# Mutating a minibinder against a phage virion morphogenesis protein

Target, a phage virion morphogenesis protein from Neisseriaceae (possibly a single domain): MLTITSDDLGNVGQALRQLSGSLKNTRPLMRGIATLLENSTRKRFETKTAPDGSRWANWTPSTQRAYAKPIYRQRNKKRYVAALKPRSKERLMRDSSRLLRSLTRHATANLAQVGTNVVYAPHHQFGTKRMVARPMFGLSAQDSADIVDLLHDFVREQWEQS

Starting minibinder, 76 residues: GKERKKFLIKKMLQLGAGYVKMLRQLMANGQKGLTPSQRRIAQKFKKFFRDFIRDHPKSEFVPEAKRIIREFEALM

Modelled complex:
């Protein structure tokens, strides 16, 4: 399972843990953060960008090899890889669509989370020896600014209720 | 009540101070001024604390809020 959570947010994450441990009614804040992270993650599939703003690698030979299936042949009763069956650009896009559809968000009073159970998600996120990473989970600079807004709005609302 | 309000402003002061510290470390490591996003975040904290000072001018936390605003201004 590949996730990003409110605990991954650095200074904001620490503040969120402290607020959630001491205040009631933090679930709406955590739901807002989870929604923001999910929307940001989904947007990266549309823009084909990593959390740091860089563009994902194009469909490269290494990416084709990562999706290719070996074609086995026999010679003298030994089995060997004769070729790699390349996957089409359509199949790569279909696998990415399955990954996008698998995104779920979760929120409690103490946690905001976005994740996927798709088994190949870590290969895209971190890459492999044969596939360049196409990171989708993470905190962008814009995400950080938006989360600060959510936090300030939450504090103002809590102040008014006091 | 009053204890909840003290808790909230203390946490925001701590968070603001943490961002100042992080930005100072980035400048010490060679960054030439704030990125657009860092500037936006700094402006959001300055506004939050200016609003606090305007609305609660006699609060015991006003001196620290003013100090943090000045620290953000020095980075900008």
């Amino acid at each position: 399972m590949l996730t990003i959570t409110s605990d991954d947010l650095g200074n904001v994450g620490q503040a969120l843990r402290q607020l959630s441990g001491s205040l009631k009614n933090t679930r709406p804040l955590m739901r807002g953060i989870a929604t923001l992270l999910e929307n940001s993650t989904r947007k990266r599939f549309e823009t084909k960008t990593a959390p740091d703003g860089s563009r994902w690698a194009n469909w490269t030979p290494s990416t084709q090899r990562a999706y290719a299936k070996p074609i086995y042949r026999q010679r003298n009763k030994k089995r060997y890889v004769a070729a790699l069956k390349p996957r089409s650009k359509e199949r790569l896009m279909r696998d990415s669509s399955r990954l996008l559809r698998s995104l779920t968000r979760h929120a409690t009073a103490n946690l905001a989370q976005v994740g996927t159970n798709v088994v190949y998600a870590p290969h895209h996120q971190f890459g492999t020896k044969r596939m360049v990473a196409r990171p989708m989970f993470g905190l962008s600079a814009q995400d950080s600014a938006d989360i600060v807004d959510l936090l300030h709005d939450f504090v103002r609302e809590q102040w008014e209720q006091s | 009540g009053k204890e909840r309000k003290k808790f909230l402003i203390k946490k925001m002061l701590q968070l603001g101070a943490g961002y100042v510290k992080m930005l100072r470390q980035l400048m010490a490591n060679g960054q030439k001024g704030l990125t657009p996003s860092q500037r936006r975040i700094a402006q959001k904290f300055k506004k939050f604390f200016r609003d606090f000072i305007r609305d609660h001018p006699k609060s015991e936390f006003v001196p620290e809020a003013k100090r943090i605003i000045r620290e953000f201004e020095a980075l900008m």

The site spans two largely helical stretches of the target, Asn11 to Leu23 and Ala141 to Ser162. The binder's first helix reaches both, while its second helix lies along the latter. All structures and binding outcomes here come from computational prediction rather than experiment.

Each variant is compared with its parent, the best design up to that point. Mutated residues always belong to the binder, and their contact partners to the target.

## 1. Leu8Val/Ile41Ser/Phe48Ile

Leu8Val/Ile41Ser/Phe48Ile is predicted to bind far worse than the starting design, which remains the parent. Leu8 originally sits against target Leu23, Val155, Gln158 and Trp159, Ile41 against Ser144 and Ala145, and Phe48 against His152, Val155 and Arg156. The variant cannot be placed reliably. Shrinking all three side chains plausibly removes too much nonpolar surface.

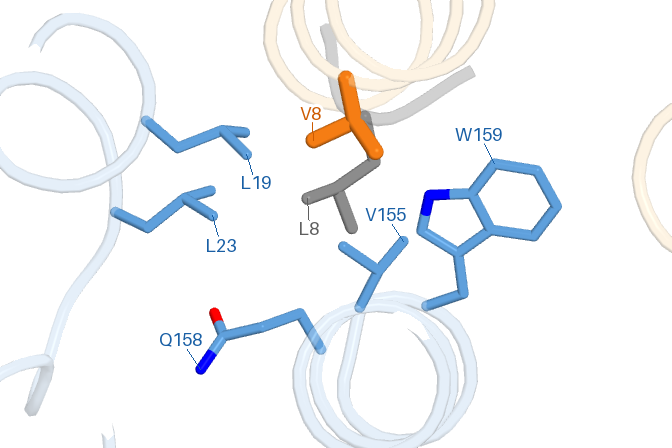
Leu8Val near target Leu23, Val155 and Trp159, with the old side chain gray, the new one orange and target residues blue. Throughout, dashed lines are the polar contacts of just the one model drawn; some don't hold up in repeat predictions, and the text doesn't count them.

## 2. Leu8Lys/Leu15Trp/Ile41Val

Predicted affinity is much lower for Leu8Lys/Leu15Trp/Ile41Val, and the parent stays. Leu15 normally rests against target Asn11, Val12 and Ala15, where tryptophan may be too bulky. Lysine brings a charge into Leu8's largely nonpolar surroundings, and valine shortens residue 41. Without a dependable model of the complex, these explanations remain guesses.

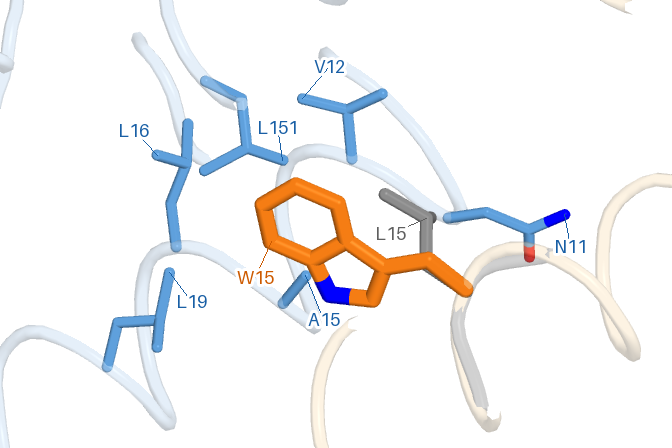
Leu15Trp laid onto the parent's pose, near target Asn11, Val12 and Ala15.

## 3. Arg4Glu/Leu15Arg/Phe48Tyr

The variant Arg4Glu/Leu15Arg/Phe48Tyr is predicted to bind much more weakly and is dropped. In the parent, Arg4 hydrogen-bonds to target Gln158 and touches Ser162. The mutations reverse that residue's charge and add polar groups at the hydrophobic positions 15 and 48. No trustworthy binding geometry emerges to show which matters most.

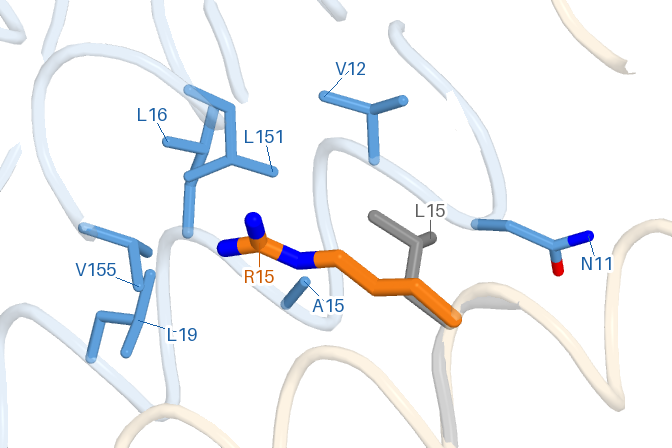
Leu15Arg laid onto the parent's pose, near target Val12, Ala15 and Leu19.

## 4. Leu15Tyr/Phe48Met/Phe52Asp

Leu15Tyr/Phe48Met/Phe52Asp is predicted to be strongly deleterious, so the starting design is kept. Phe52 lies against target Trp159, and aspartate replaces this aromatic partner with a small charged group. Position 48 also loses its ring, while position 15 gains one. The variant's placement is too uncertain to read new contacts.

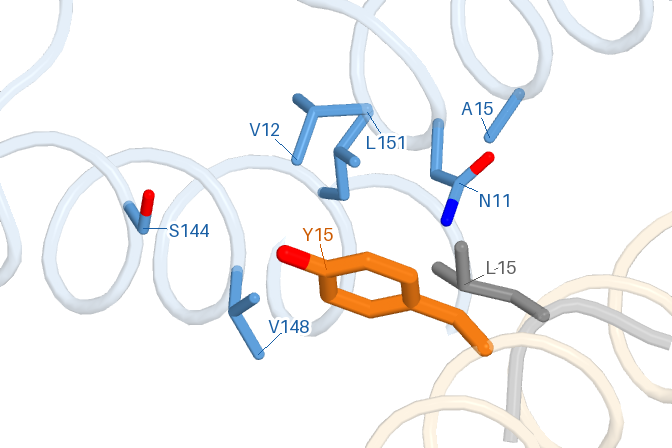
Leu15Tyr with target Asn11, Val12, Ala15, Val148 and Leu151.

## 5. Lys11Gln

Lys11Gln is predicted to bind better and becomes the parent. Lys11 hydrogen-bonds to target Gln18 and touches Leu19, whereas Gln11 keeps only the Leu19 contact. The binder also shifts: Met12 gains target His152 and Arg156, and Leu15 gains Leu151, while Ile9 leaves Trp159, Ser37 leaves Ala141 and Ile41 leaves Ser144. A neutral side chain may sit more comfortably beside a leucine, or the benefit may come from the repositioning.

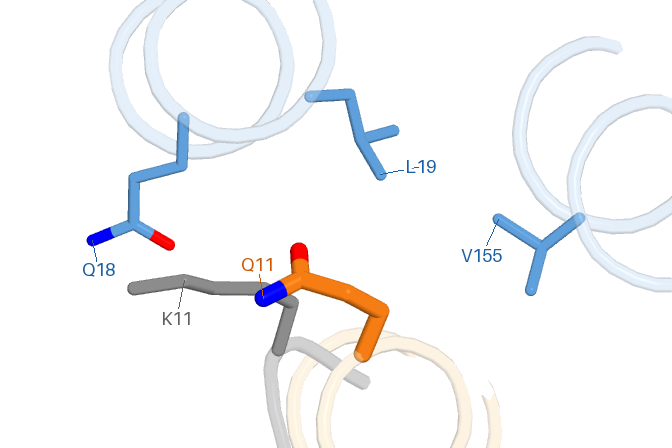
Lys11Gln with target Gln18, Leu19 and Val155.

## 6. Phe48Tyr

With Phe48Tyr, predicted affinity falls sharply, and the Lys11Gln parent is retained. In this parent, Phe48 lies against target Arg156 and Trp159; tyrosine only grazes His152 and Trp159. The sole difference is a hydroxyl group, which suggests that the ring's tip has no room or no suitable polar partner for it.

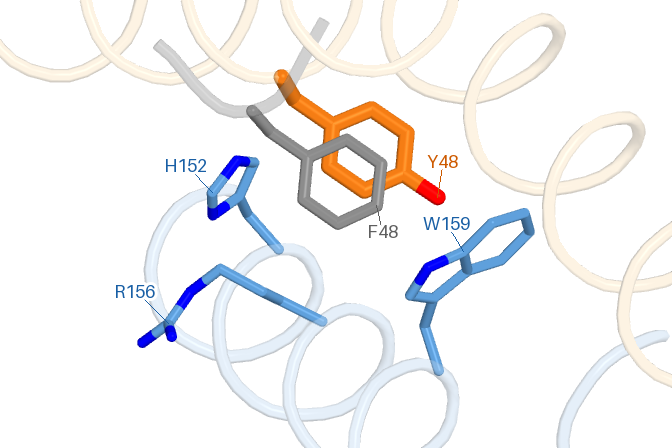
Phe48Tyr with target His152, Arg156 and Trp159.

## 7. Tyr19Phe/Leu26Lys/Ser37Asn

Tyr19Phe/Leu26Lys/Ser37Asn is predicted to bind more tightly, and all three mutations join Lys11Gln in the new parent. Tyr19 touches target Ala145 and Val148, while Phe19 bridges the two stretches through Asn11, Val12 and Val148. Lys26 gives up the leucine's contact with Ala141. Asn37 trades the serine's hydrogen bond to Gln142 for packing against Ala141 and Gln142. Elsewhere, Arg4 loosens from target Ser162. A less polar ring between two valines is an attractive explanation, but no mutation is tested alone.

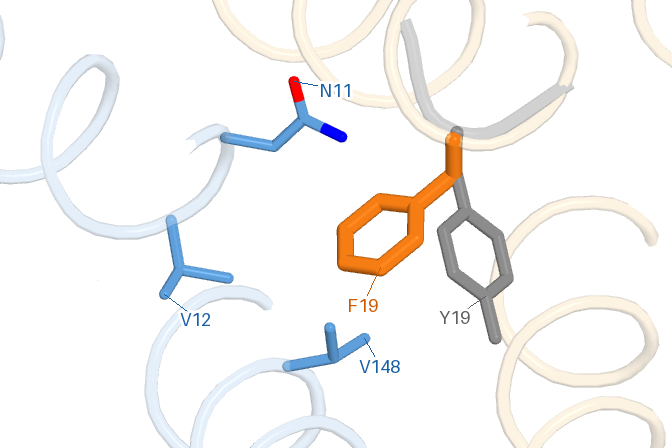
Tyr19Phe with target Asn11, Val12 and Val148, the old binder laid onto the new pose.

## 8. Arg4Lys/Leu8Glu/Phe19Pro

Arg4Lys/Leu8Glu/Phe19Pro is predicted to bind far worse and is discarded. The binder adopts a different pose. Residue 8 leaves target Val155, Gln158 and Trp159 to skim Gly10, Asn11 and Val12. Pro19 ends up at Trp159, and residue 4, already loosely engaged, brushes Leu139. A carboxylate on the hydrophobic face and a proline within the helix could each disrupt the original arrangement.

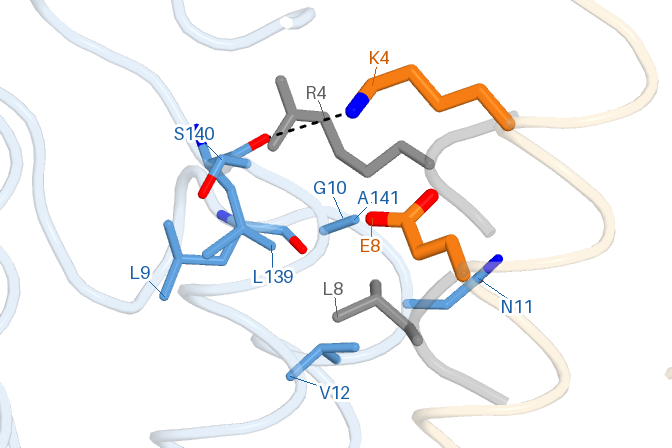
Leu8Glu and Arg4Lys with target Gly10, Asn11, Val12 and Leu139, the old binder laid onto the new pose.

## 9. Met22Ile/Asn37Asp/Phe48Ile

For Met22Ile/Asn37Asp/Phe48Ile, predicted affinity is much lower; the parent is unchanged. Met22 has only a glancing contact with target Asn11, Asn37 meets Ala141 and Gln142, and Phe48 now covers His152 and Val155. The variant has no reliable placement. Losing the ring at 48 or adding negative charge near the target's acidic residues may contribute.

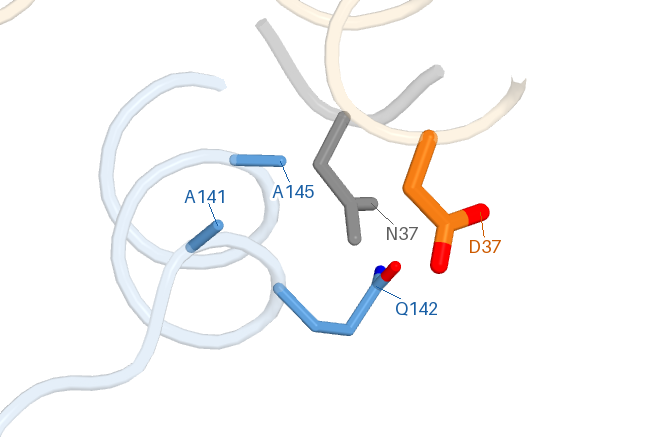
Asn37Asp with target Ala141, Gln142 and Ala145.

## 10. Leu8Trp

The single mutation Leu8Trp is predicted to be highly deleterious and is rejected. Leucine nestles among target Val155, Gln158 and Trp159, but with tryptophan no convincing complex forms in the prediction. The indole is probably too large. Valine, lysine and glutamate also appear only in much poorer variants, consistent with a position sensitive to both shape and polarity.

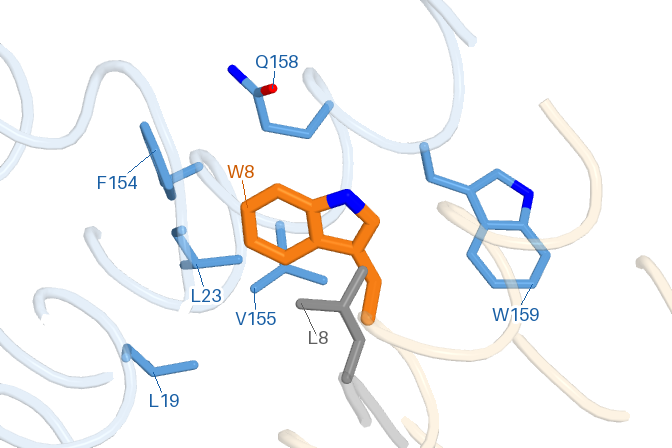
Leu8Trp with target Leu23, Val155, Gln158 and Trp159.

## 11. Ile9Leu/Leu15Ile/Phe45Tyr

Ile9Leu/Leu15Ile/Phe45Tyr is predicted to bind worse, so the parent stands. Ile9, back against target Trp159 in this parent, becomes a leucine that scarcely reaches it. Residue 15 keeps Ala15 but exchanges Asn11 and Val12 for Val148 and Leu151. Tyr45 retains the contacts with Val148 and His152 and hydrogen-bonds to the Val148 backbone. Binder Arg4 and Gln11 gain hydrogen bonds to target Ser162 and Gln18, respectively, and Phe7 reaches Gln18. These additions apparently fail to offset the altered packing.

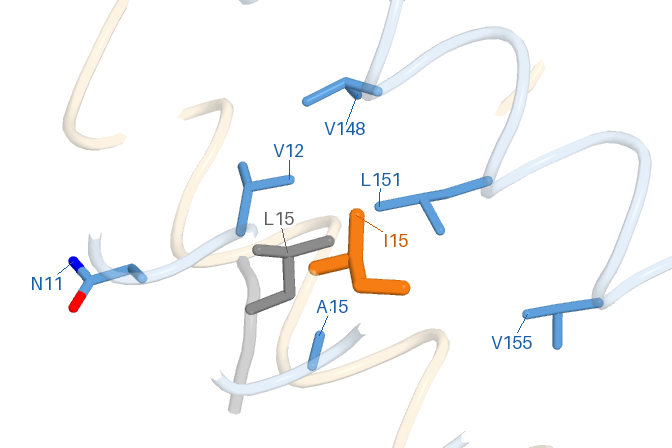
Leu15Ile with target Asn11, Val12, Ala15, Val148 and Leu151.

## 12. Arg4Leu/Lys5Arg/Phe7Val

Arg4Leu/Lys5Arg/Phe7Val is predicted to bind much more weakly and is set aside. Leu4 sits more firmly against target Leu23 and Ser162 than the arginine does. Lys5 touches Trp159 and Ser162, and Arg5 adds hydrogen bonds to Ser162 and the Trp159 backbone. However, Phe7 covers Leu19, Ser22 and Leu23, while valine just brushes Ser22. Binder Arg40 and His56 gain hydrogen bonds, and Lys44 loses target His152. Uncovering the two leucines is a likely cost, though not an isolated one.

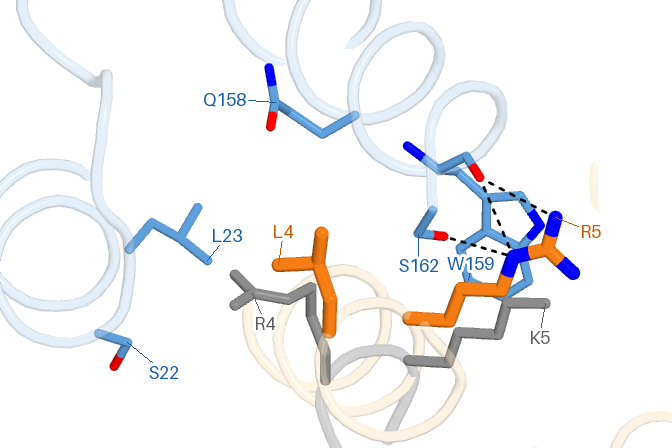
Arg4Leu and Lys5Arg with target Leu23, Gln158, Trp159 and Ser162.

## 13. Phe7Leu/Gln14Thr/Arg40Tyr

Predicted affinity drops steeply with Phe7Leu/Gln14Thr/Arg40Tyr, leaving the parent in place. Leu7 keeps target Ser22 and Leu23 but misses Leu19. Gln14 has no persistent partner, and threonine, less suited to helices, only skims Gln18. Tyr40 keeps Ala145 but replaces the arginine's salt bridges to Asp146 and Asp149 with packing and a hydrogen bond at Asp149. Any of these changes could contribute.

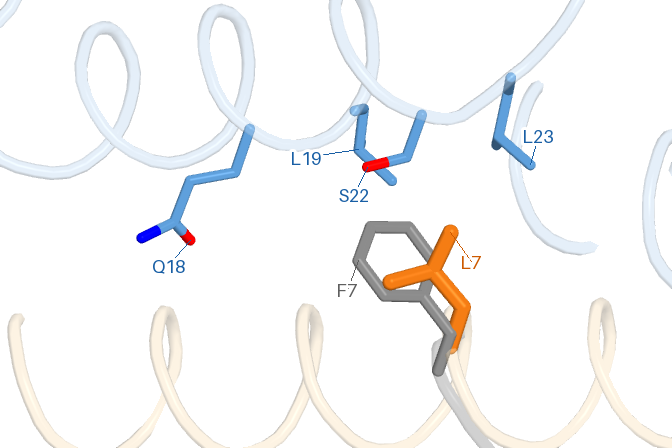
Phe7Leu with target Gln18, Leu19, Ser22 and Leu23.

## 14. Lys5Pro/Met12Ile/Leu15Met

Lys5Pro/Met12Ile/Leu15Met is predicted to bind far worse and is not carried forward. In the parent, Lys5 meets target Trp159 and Ser162, Met12 meets His152 and Val155, and Leu15 meets Asn11, Val12 and Ala15. The variant's position is unresolved. Proline may distort the first helix, and branched isoleucine may fit poorly where flexible methionine sits.

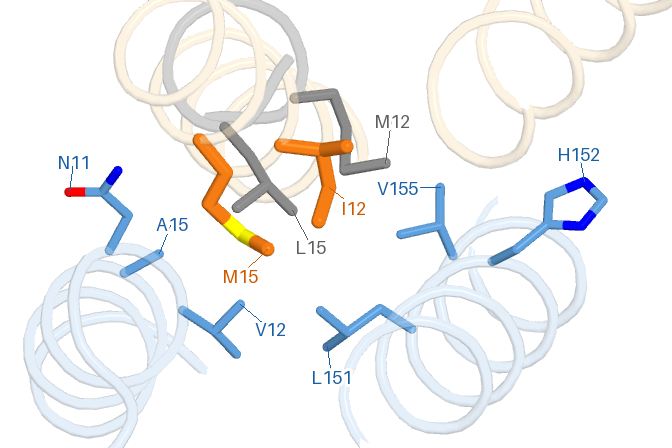
Leu15Met and Met12Ile with target Val12, Ala15, His152 and Val155.

## 15. Phe7Trp/Lys44Val/His56Asn

The combination Phe7Trp/Lys44Val/His56Asn is predicted to be severely deleterious, and the parent carries on. Lys44 runs along target Val148 and His152 and forms a salt bridge with Asp149, which valine cannot do. Asparagine removes the His56 ring from beside Trp159, and tryptophan enlarges the side chain facing Leu19 and Leu23. No credible docking arrangement is available to separate these effects.

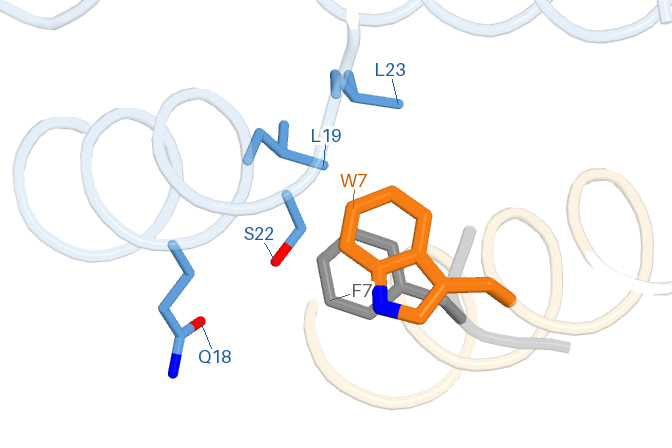
Phe7Trp with target Gln18, Leu19, Ser22 and Leu23.

## 16. Phe45Leu/Phe48Tyr/Phe52Asp

Phe45Leu/Phe48Tyr/Phe52Asp has much lower predicted affinity and is dropped, with no reliable bound structure. The three phenylalanines form a strip along target Val148, His152, Val155 and Trp159. Phe48Tyr alone is very costly in variant 6, so this result says little about the other two mutations.

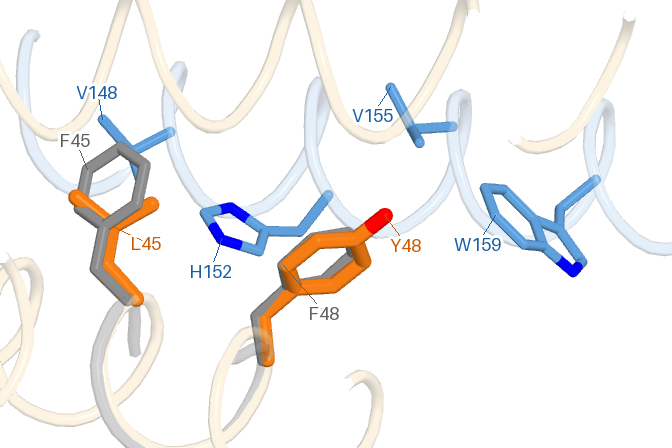
Phe45Leu and Phe48Tyr laid onto the parent's pose, with target Val148, His152, Val155 and Trp159.

## 17. Ile9Tyr/Asn37Thr/Ile41Ser

Ile9Tyr/Asn37Thr/Ile41Ser is predicted to bind much more weakly than the parent, which is kept. Tyr9 preserves the contact with target Trp159. Thr37 hydrogen-bonds to Gln142 and moves from Ala141 to Ala145. Ile41 covers Ser144, Ala145 and Val148, but serine makes only faint contact with Ala145 and Asp149. Binder Arg40 also loses its Asp149 salt bridge, and His56 leaves Trp159. Reduced hydrophobic bulk at 41 may be loosening the second helix.

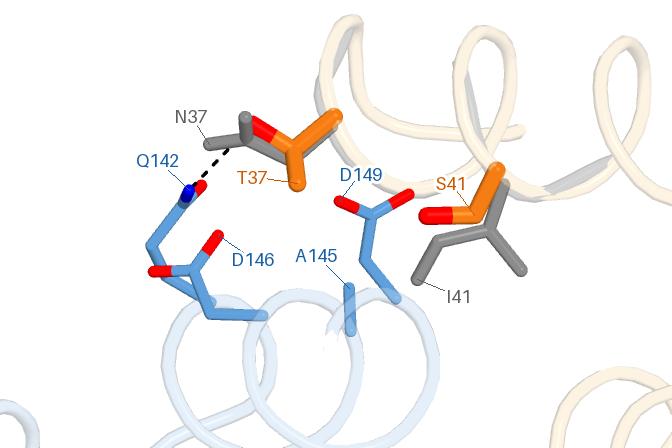
Asn37Thr and Ile41Ser with target Gln142, Ala145, Asp146 and Asp149, the old binder laid onto the new pose.

## 18. Arg40Tyr

Arg40Tyr is predicted to be roughly neutral, and the parent keeps its arginine. Tyrosine gives up the salt bridges to target Asp146 and Asp149, but still touches Ala145 and both lies against and hydrogen-bonds to Asp149. Those salt bridges therefore seem replaceable. The loss in variant 13 more likely involves Phe7Leu, Gln14Thr or their combination with this mutation.

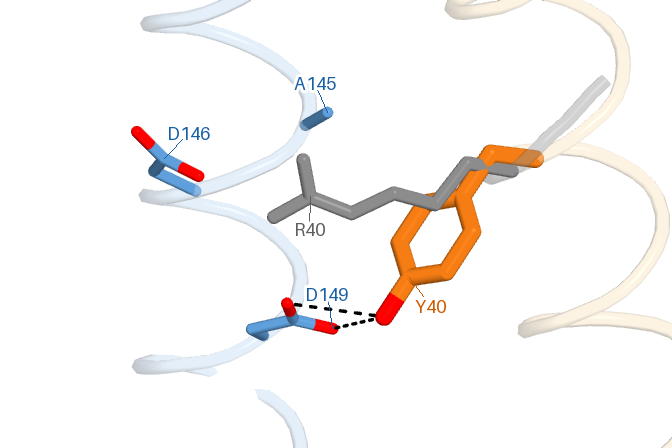
Arg40Tyr with target Ala145, Asp146 and Asp149.

## The resulting design

The best design is variant 7, carrying Lys11Gln/Tyr19Phe/Leu26Lys/Ser37Asn. It is predicted to bind far better than the starting design, with a confidently modelled interface.

Final sequence: GKERKKFLIKQMLQLGAGFVKMLRQKMANGQKGLTPNQRRIAQKFKKFFRDFIRDHPKSEFVPEAKRIIREFEALM

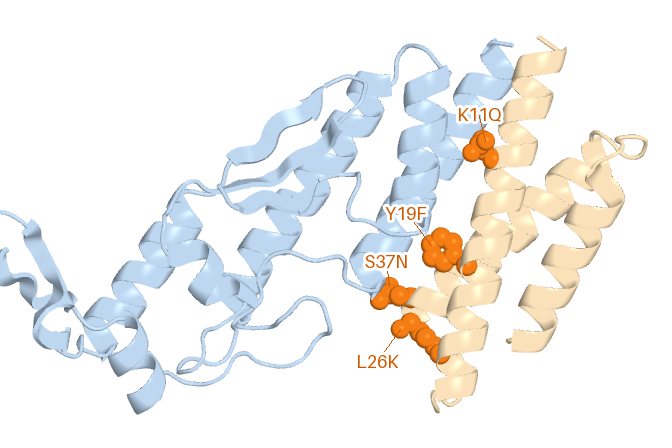
The final complex, with the target pale blue, the binder pale orange and side chains that differ from the start as orange spheres.

## What this target wants

The predictions favor a closely fitted hydrophobic face across both binder helices. The clearest evidence supports leucine at 8, among target Val155, Gln158 and Trp159, and phenylalanine at 48, against His152 and Val155. They also favor neutral glutamine over lysine at 11, beside target Leu19.

Evidence from combined mutations is less direct. It supports Phe7 over target Leu19 and Leu23, Leu15 against Val12 and Ala15, Phe19 between Val12 and Val148, and Ile41 against Ala145 and Val148. Binder Met12, Phe45 and Phe52 complete the nonpolar face, with Ile9 and His56 also meeting target Trp159.

Along the polar edge, binder Asn37 meets target Gln142, Lys44 pairs with Asp149, and position 40 accepts either arginine or tyrosine.

The predictions argue against tryptophan at 8 and tyrosine at 48 and, more tentatively, against charges, prolines or smaller side chains in the hydrophobic face. Extra hydrogen bonds do not rescue predicted affinity in the variants that disturb this packing.